# Antibody Fv variants against an actinomycete monooxygenase

The target was a monooxygenase from Actinomycetes, or possibly one domain of it. The site lay across two helical stretches and their neighbouring loops.

Target sequence: MNAAESVGPVLHATPFARKVIAAIQDENEQVTVQDEGAYIRVLSPRICRLSRVGLEAATGVNVRFPGELEVVMSSFTGAMRLTEDDAIWQLAEDPW

Starting Fv: VH: QITLKESGPTLVKPTQTLTLTCTFSGFSSSIRRIGASWIRQPPGKALEWLASIDWDDDKYYNPSLKSRLTVTKDTSKNQVVLTMTNMDPVDTATYYCARKLGSLLDYWGQGTLVTVSS VL: DIQMTQSPSSLSTSVGDRVTITCRASQDLGRRLAWYQQKPGKAPKLLIYDAKTLQSGVASRFSGSGSGTDFTFTISSLQPEDVATYFCQQLYDSPLTFGQGTKLEIK

Backbone model:
Amino acid sequence: MNAAESVGPVLHATPFARKVIAAIQDENEQVTVQDEGAYIRVLSPRICRLSRVGLEAATGVNVRFPGELEVVMSSFTGAMRLTEDDAIWQLAEDPW
Amino acid sequence: QITLKESGPTLVKPTQTLTLTCTFSGFSSSIRRIGASWIRQPPGKALEWLASIDWDDDKYYNPSLKSRLTVTKDTSKNQVVLTMTNMDPVDTATYYCARKLGSLLDYWGQGTLVTVSS
Amino acid sequence: DIQMTQSPSSLSTSVGDRVTITCRASQDLGRRLAWYQQKPGKAPKLLIYDAKTLQSGVASRFSGSGSGTDFTFTISSLQPEDVATYFCQQLYDSPLTFGQGTKLEIK
């Protein structure tokens, strides 16, 4: 799987974004994290999953989801679906 | 598969300090990303939350018991430890540990009955 | 502290019946509520979180509804293995608090 088939969010480099990254790393197997200074690119082959429950495990407190994620996410690679419980990025042509 | 197991004494005398250990196994990720809670249940009574510890070692205590409780985590042994001082017969209960995901307690140990009597 | 009031305290019904248990919170929780099953002599098992979301591996006859202060747990068709005490727990704030439980028995 090369970088052209990876998906995931691009996050502002904040303390909260580091918790988002930790949760993504916990829920996905082959996550690449590229620190670009002001932004951090998170890439997972073909699909990237983040659950509100997993994010709250990382933060230790309740999270207003997906709103607080959206505040720190400047862009993303792939197709994105957000619900009150999950954020999923996947290759645009993969079925949901 | 996640498994939690409580261990420690089953009989404690009044005024003694109780130390319980929760051992985690079967995790696929680093134990340092595990939160835990301690909950007790007196015979025939409701569950009562005692203490929690999160990923970053932030600790939370039931205010009514805070002066008697200490919770710590040993990531090298995959363990969470509860200490409760000045035990009294009213503290007789089954003590559980559970995995904490935010406020959610998704997997529980089998529990250990602790009897406090002279 | 957030107080959780469950009703009924006990319930005796027949296999195949619909079972309904309620939980009332002393303040608005949004959807931040969980339901647990505790069989005699066993640890609690998480069935439902966020009021309505079924935990993985839990039978579909279990369901939850409600938001705010009033929540309902339902077993659509009672099975013999469902004999247990059922608890709600608020997921909103510390200290974590639980309902008093509902003991479910089969006639």

All structures and effects on binding came from computed models of the complex, and none was measured. Numbering is sequential along each chain, not by an antibody scheme. Binder residues carry VH or VL, and residues without a prefix belong to the target.

One helical stretch presented Lys19, Ala22 and Asp26. The other included Arg52, Val53, Glu56, Ala57, Ala58 and Thr59, and led into a loop running from Gly60 to Val63. Glu84 and Asp85 added an acidic edge. Each step was built on the best design so far and ranked against it.

## CDR-H3 and the helix end

Step 1 combined VH L101I and VH S103N. VH Leu101 had rested against Val53 and Ala57, while VH Ser103 had only grazed Asn62. The pair was predicted to destabilize the complex severely and was dropped. No reliable binding pose emerged, and this variant alone could not show which mutation was responsible.

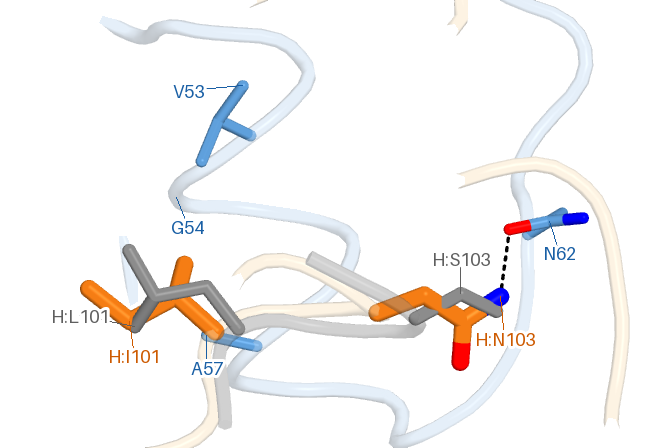
VH L101I and S103N near Val53, Ala57 and Asn62, with old side chains in gray, new ones in orange and target residues in blue. The close-ups each come from a single predicted structure, whose polar contacts are dashed; some don't hold up in repeat predictions, and the text doesn't count them.

Step 2 paired VH Y60S with VH G102R. VH Tyr60 had brushed the target's Gly60, and VH Gly102 had lain lightly against Glu56, Ala57 and Gly60. A large destabilization was predicted, and the Fv could not be placed with confidence. Arginine may have been too bulky for the glycine's place, although loss of the aromatic ring could also have mattered.

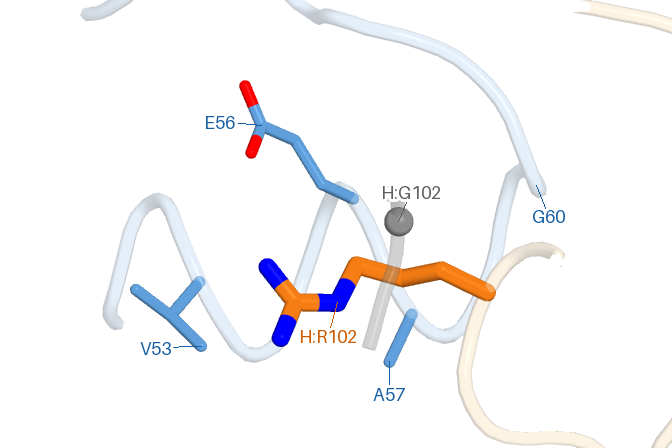
VH G102R beside Val53, Glu56, Ala57 and Gly60.

In step 3, VH L101V shortened the leucine that had covered Val53 and Ala57. It was predicted to destabilize the complex. The pose was too uncertain to read contacts from, but valine, being one carbon smaller, may have filled this nonpolar patch less well.

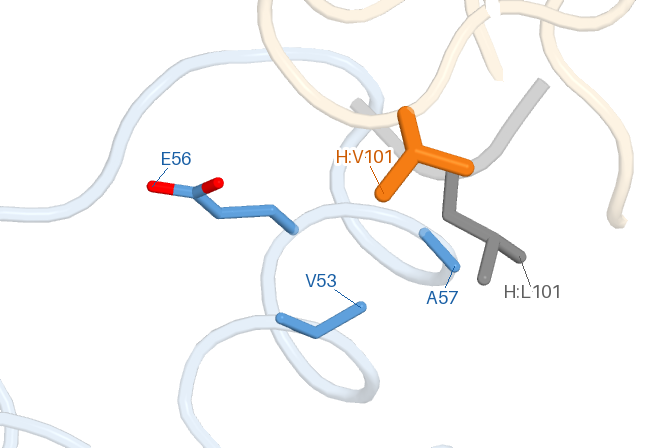
VH L101V with Val53, Glu56 and Ala57.

Step 4 made VH S103N alone, at the serine lying just within reach of Asn62. The mutation was predicted to destabilize the complex greatly, so the starting design remained the best so far. There was no dependable pose, possibly because the larger amide crowded the target's loop. This mutation could have accounted for the result of step 1 by itself.

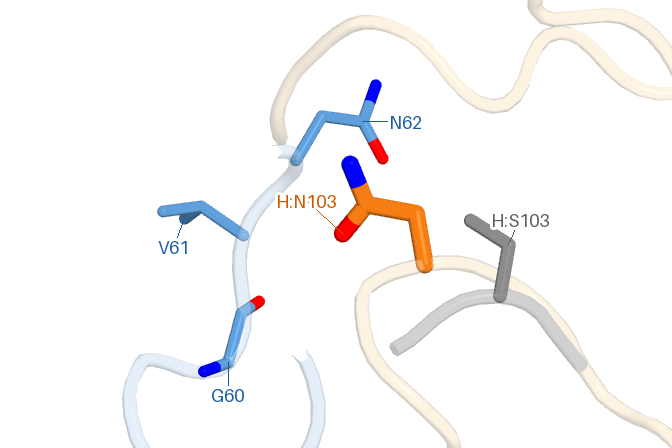
VH S103N next to Gly60, Val61 and Asn62.

## VH loops around Thr59, Gly60 and Asn62

Step 5 introduced VH I31S and VH G35P in CDR-H1, where neither original residue had kept a steady contact with the target. Together they were predicted to stabilize the complex, and both were carried forward.

VH Pro35 lay against Thr59 and Gly60, while VH Ser31 had no lasting contact. VH Asp54 now met Val61, and VH Trp55 traded its contact with Ala58 for packing and a backbone-to-backbone hydrogen bond with Thr59. VL Arg31 stopped packing against Glu84. Proline may have added nonpolar surface and stiffened the loop, but neither mutation was tested alone.

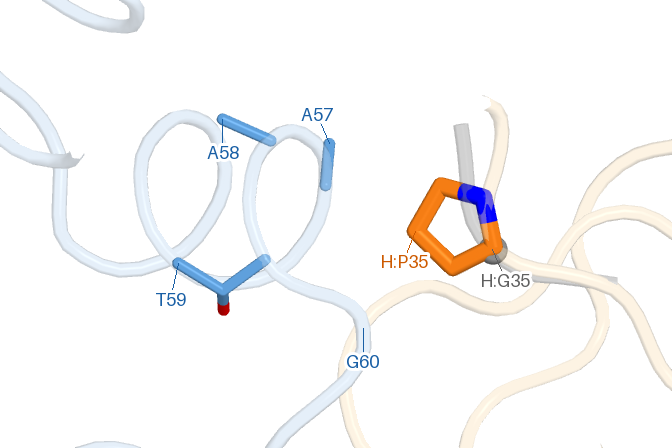
VH G35P near Ala57, Ala58, Thr59 and Gly60, with the old binder laid onto the new pose.

Step 6 combined VH S30A and VH W55D. VH Ser30 had formed a hydrogen bond with Asp26, and VH Trp55 had leaned on Lys19 and Thr59, with its backbone bonded to the latter. The variant was predicted to destabilize the complex sharply and gave no trustworthy pose. It removed both a hydroxyl and a broad ring, and either loss could have contributed.

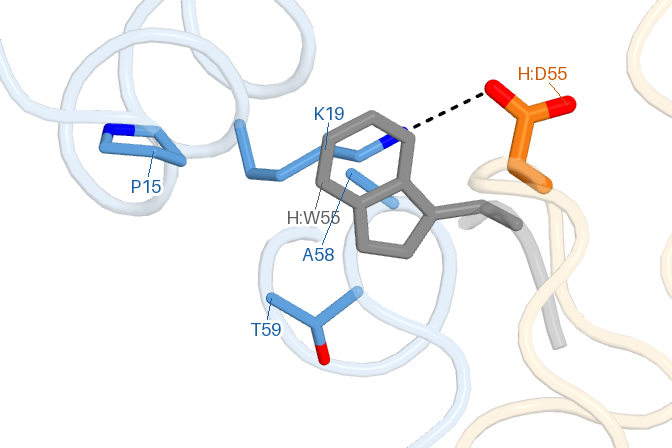
VH W55D among Pro15, Lys19, Ala58 and Thr59.

VH S103T and VL Y49L made up step 7. By then VH Ser103 was hydrogen bonded to Asn62 through both backbone and side chain, while the framework residue VL Tyr49 only skimmed Val53. Strong destabilization was predicted, with no clear placement of the Fv. Threonine's extra methyl may have crowded Asn62, though the VL mutation could not be excluded as a cause.

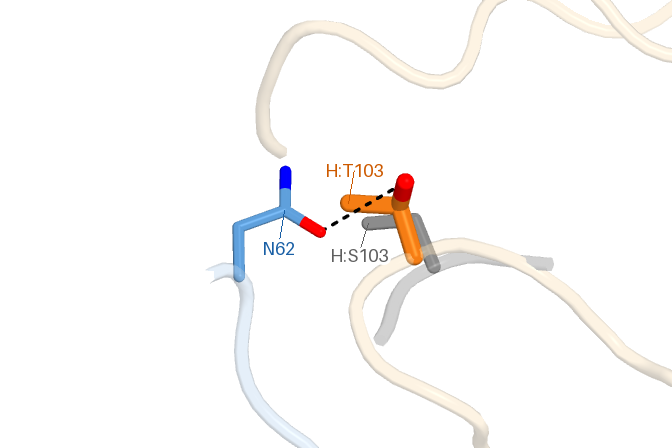
VH S103T beside Asn62.

Step 8 applied VH S103N to the design carrying the CDR-H1 mutations, replacing the serine bonded to Asn62. It was predicted to destabilize the complex heavily, and the pose was unresolved. Asparagine had now fared badly in two backgrounds. Since it can also form hydrogen bonds, its size was the likelier problem.

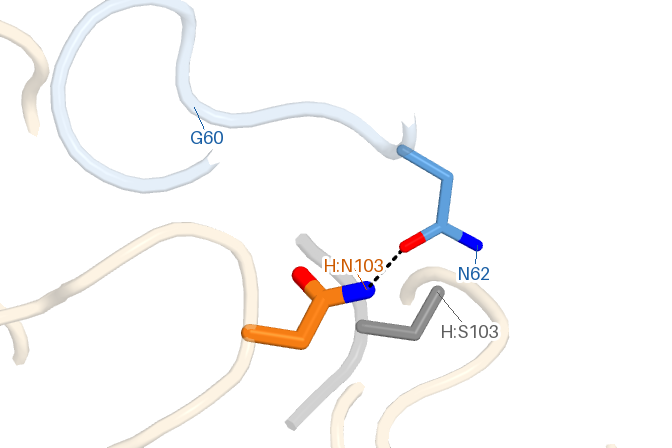
VH S103N with Gly60 and Asn62.

Step 9 tested VH W55D alone, replacing the tryptophan that lay against Lys19 and Thr59. This was predicted to destabilize the complex greatly, even with VH Ser30 intact. No reliable pose was available, but a short, charged aspartate probably could not replace the indole's packing surface, despite the lysine nearby.

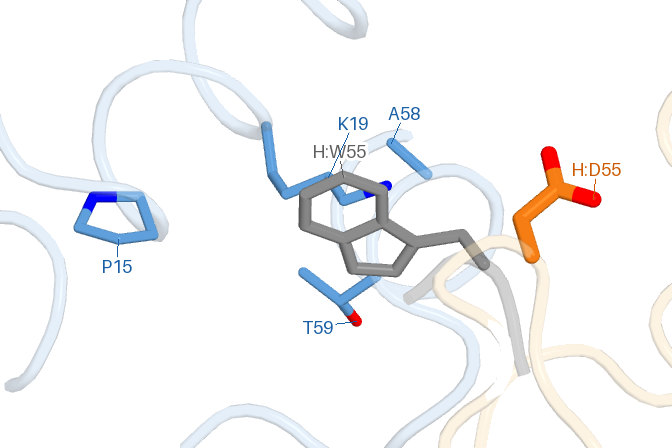
VH W55D near Pro15, Lys19, Ala58 and Thr59.

In step 10, VH G102Q added a side chain to the glycine whose backbone had hydrogen bonded to that of Glu56. The prediction was a severe destabilization, with the binding geometry left uncertain. Glycine probably allowed the two backbones to approach more closely than glutamine could, which would also fit the arginine in step 2.

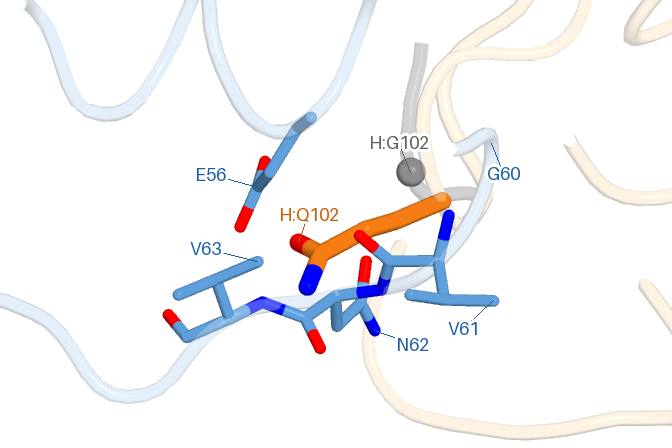
VH G102Q laid onto the earlier design's pose, near Glu56 and the loop from Gly60 to Val63.

Step 11 made VH L101I alone, at a leucine then in contact with Val53, Glu56 and Ala57. It was predicted to stabilize the complex greatly and became part of the best design so far.

VH Ile101 touched the same residues. VL Arg31 regained its packing against Glu84, and VL Arg32 exchanged a hydrogen bond to Asn62 for packing against it. These small shifts did not explain so large an effect. Isoleucine branches earlier than leucine but keeps the bulk that valine lacks, so it may have fitted the helix more closely.

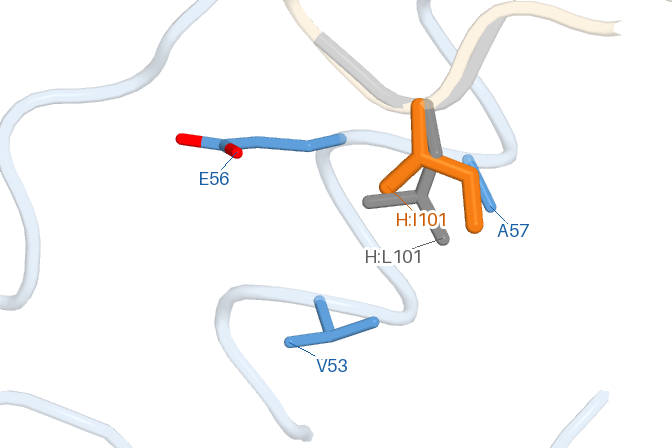
VH L101I against Val53, Glu56 and Ala57.

Step 12 joined VH W55R with VH K100R. VH Trp55 had covered Lys19, Ala22 and Thr59, and VH Lys100 had touched Gly60 and hydrogen bonded to its backbone. The pair was predicted to destabilize the complex strongly and was not kept.

VH Arg100 preserved the lysine's contacts, but VH Arg55 only grazed Ala22, Ala58 and Thr59, without the backbone bond. VH Tyr60 reached Val61, and VL Arg32 switched back from packing to hydrogen bonding with Asn62. The contacts suggested that losing the ring was costly, as in step 9, although neither arginine was tested alone.

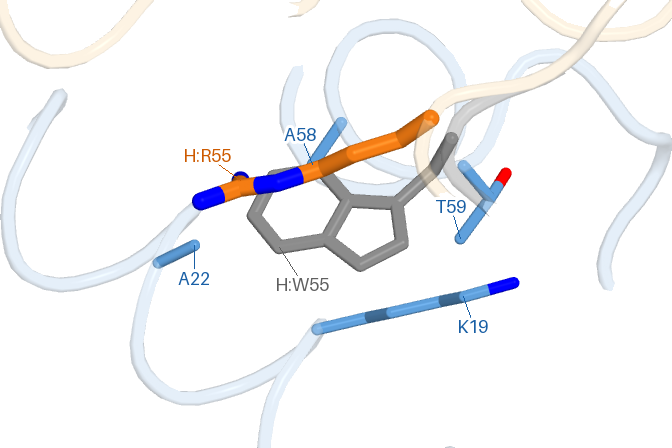
VH W55R with Lys19, Ala22, Ala58 and Thr59.

## VL and VH contacts from Arg52 to Val63

Step 13 combined VH S30A and VL D50E. VH Ser30 had been in marginal contact with Asp26, and VL Asp50 had formed a salt bridge with Arg52 while lying near the like-charged Asp85. These mutations were predicted to destabilize the complex and were set aside.

VL Glu50 kept the bridge and was no longer close to Asp85, but VL Arg31 lost its packing and salt bridge with Glu84. VH Ala30 made no steady contact. The losses may have outweighed any relief of repulsion, though the two mutations could not be separated.

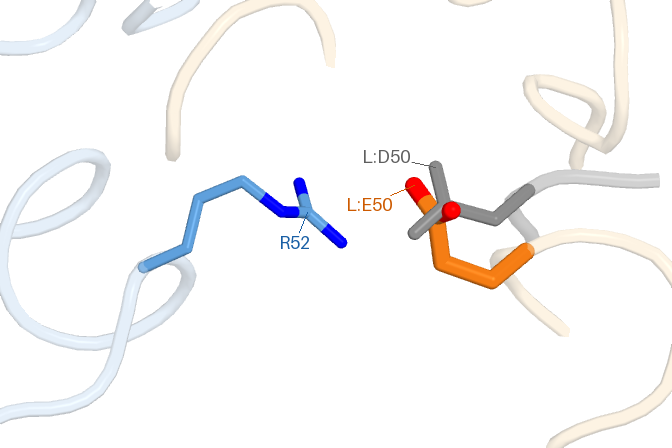
VL D50E beside Arg52.

In step 14, VL L91S replaced a leucine that had hydrogen bonded to Asn62 through its backbone. The mutation was predicted to stabilize the complex and was retained.

VL Ser91 kept that bond. VH Trp55 regained Ala58, and VL Arg32 added a hydrogen bond to Asn62. Meanwhile VH Pro35 lost Thr59, VH Ser103 lost its side-chain bond to Asn62, and VL Arg31 no longer packed against Glu84. This mixed exchange gave no clear explanation, though a smaller side chain may have let neighbouring loops settle.

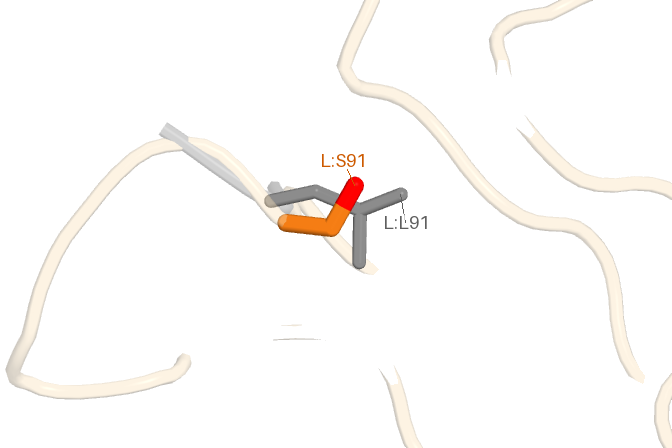
VL L91S, with no target residue close enough to be drawn.

Step 15 brought together VH P35L and VH G102S. The proline had rested on Gly60, and the glycine had shared a backbone hydrogen bond with Glu56. A large destabilization of the complex was predicted.

VH Ser102 kept that bond, packed against Glu56 and added hydrogen bonds to Glu56 and Asn62, while VL Arg32 bonded to the Val63 backbone. However, VH Leu35 only brushed Ala57, Thr59 and Gly60, VH Ile101 lost Val53 and Glu56, and VH Trp55 lost its backbone bond to Thr59. Either larger residue may have pushed the VH loops out of position.

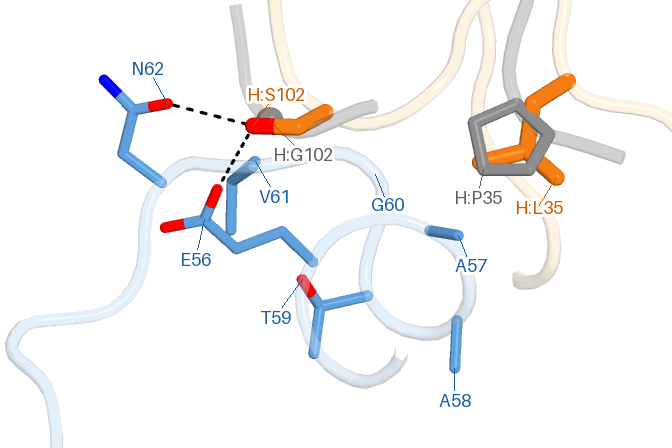
VH G102S and P35L along the target stretch from Glu56 to Asn62.

VL R32Y and VL Y92L formed step 16. VL Arg32 had made a salt bridge with Glu56 and had both packed against and hydrogen bonded to Asn62, while sitting near the like-charged Arg52. VL Tyr92 had bonded to Asn62 through its backbone. The pair was predicted to destabilize the complex. VL Leu92 kept the backbone bond, whereas VL Tyr32 scarcely reached Asn62. The missing salt bridge was a plausible cause, but it was not isolated.

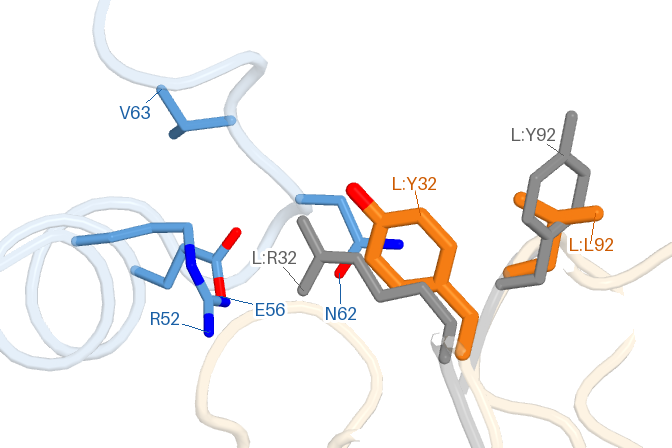
VL R32Y and Y92L near Arg52, Glu56, Asn62 and Val63.

Step 17 paired VH G102I with VH S103T, at residues whose backbones had bonded to Glu56 and Asn62, respectively. It was predicted to destabilize the complex severely, and no credible pose resulted. Adjacent branched side chains probably demanded more room than this part of the interface offered.

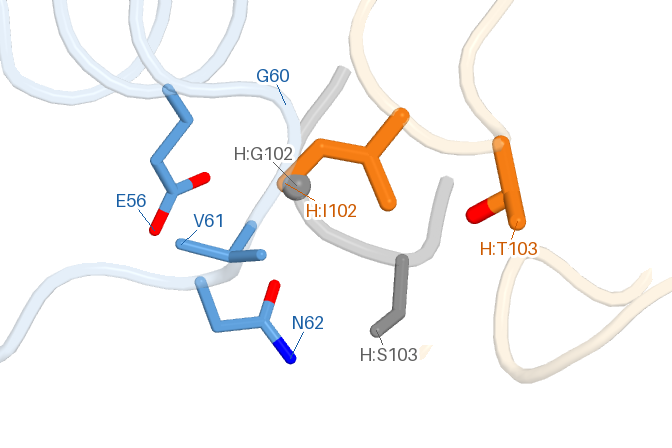
VH G102I and S103T with Glu56, Gly60, Val61 and Asn62.

## The whole interface

The highest-ranked variant came from step 14 and carried VH I31S, VH G35P, VH L101I and VL L91S. Together these were predicted to stabilize the complex greatly relative to the start.

Final Fv: VH: QITLKESGPTLVKPTQTLTLTCTFSGFSSSSRRIPASWIRQPPGKALEWLASIDWDDDKYYNPSLKSRLTVTKDTSKNQVVLTMTNMDPVDTATYYCARKIGSLLDYWGQGTLVTVSS VL: DIQMTQSPSSLSTSVGDRVTITCRASQDLGRRLAWYQQKPGKAPKLLIYDAKTLQSGVASRFSGSGSGTDFTFTISSLQPEDVATYFCQQSYDSPLTFGQGTKLEIK

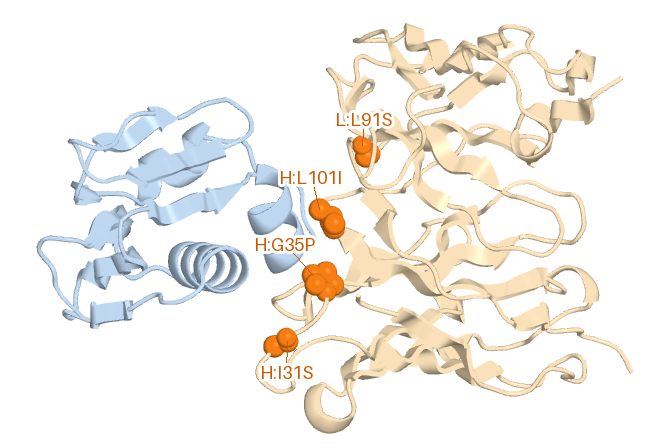
The final complex, with the target in pale blue, the binder in pale orange and side chains that differ from the start as orange spheres.

The predictions favored close VH packing: isoleucine at VH 101 against Val53, Glu56 and Ala57, and tryptophan at VH 55 across Lys19, Ala22, Ala58 and Thr59. Proline at VH 35, over Gly60, was favored together with serine at VH 31. Glycine at VH 102 and serine at VH 103 and VL 91 suited positions where the binder's backbone bonded to Glu56 or Asn62.

Around this core, the favored design paired VH Arg32 with Asp26, VH Asp56 with Lys19, VL Arg31 with Asp85, VL Arg32 with Glu56 and VL Asp50 with Arg52, although none of these residues was mutated alone. The predictions argued against extra bulk at VH 102 or 103, a smaller side chain at VH 101, a charged replacement for VH Trp55, and new hydrogen bonds gained at the expense of packing.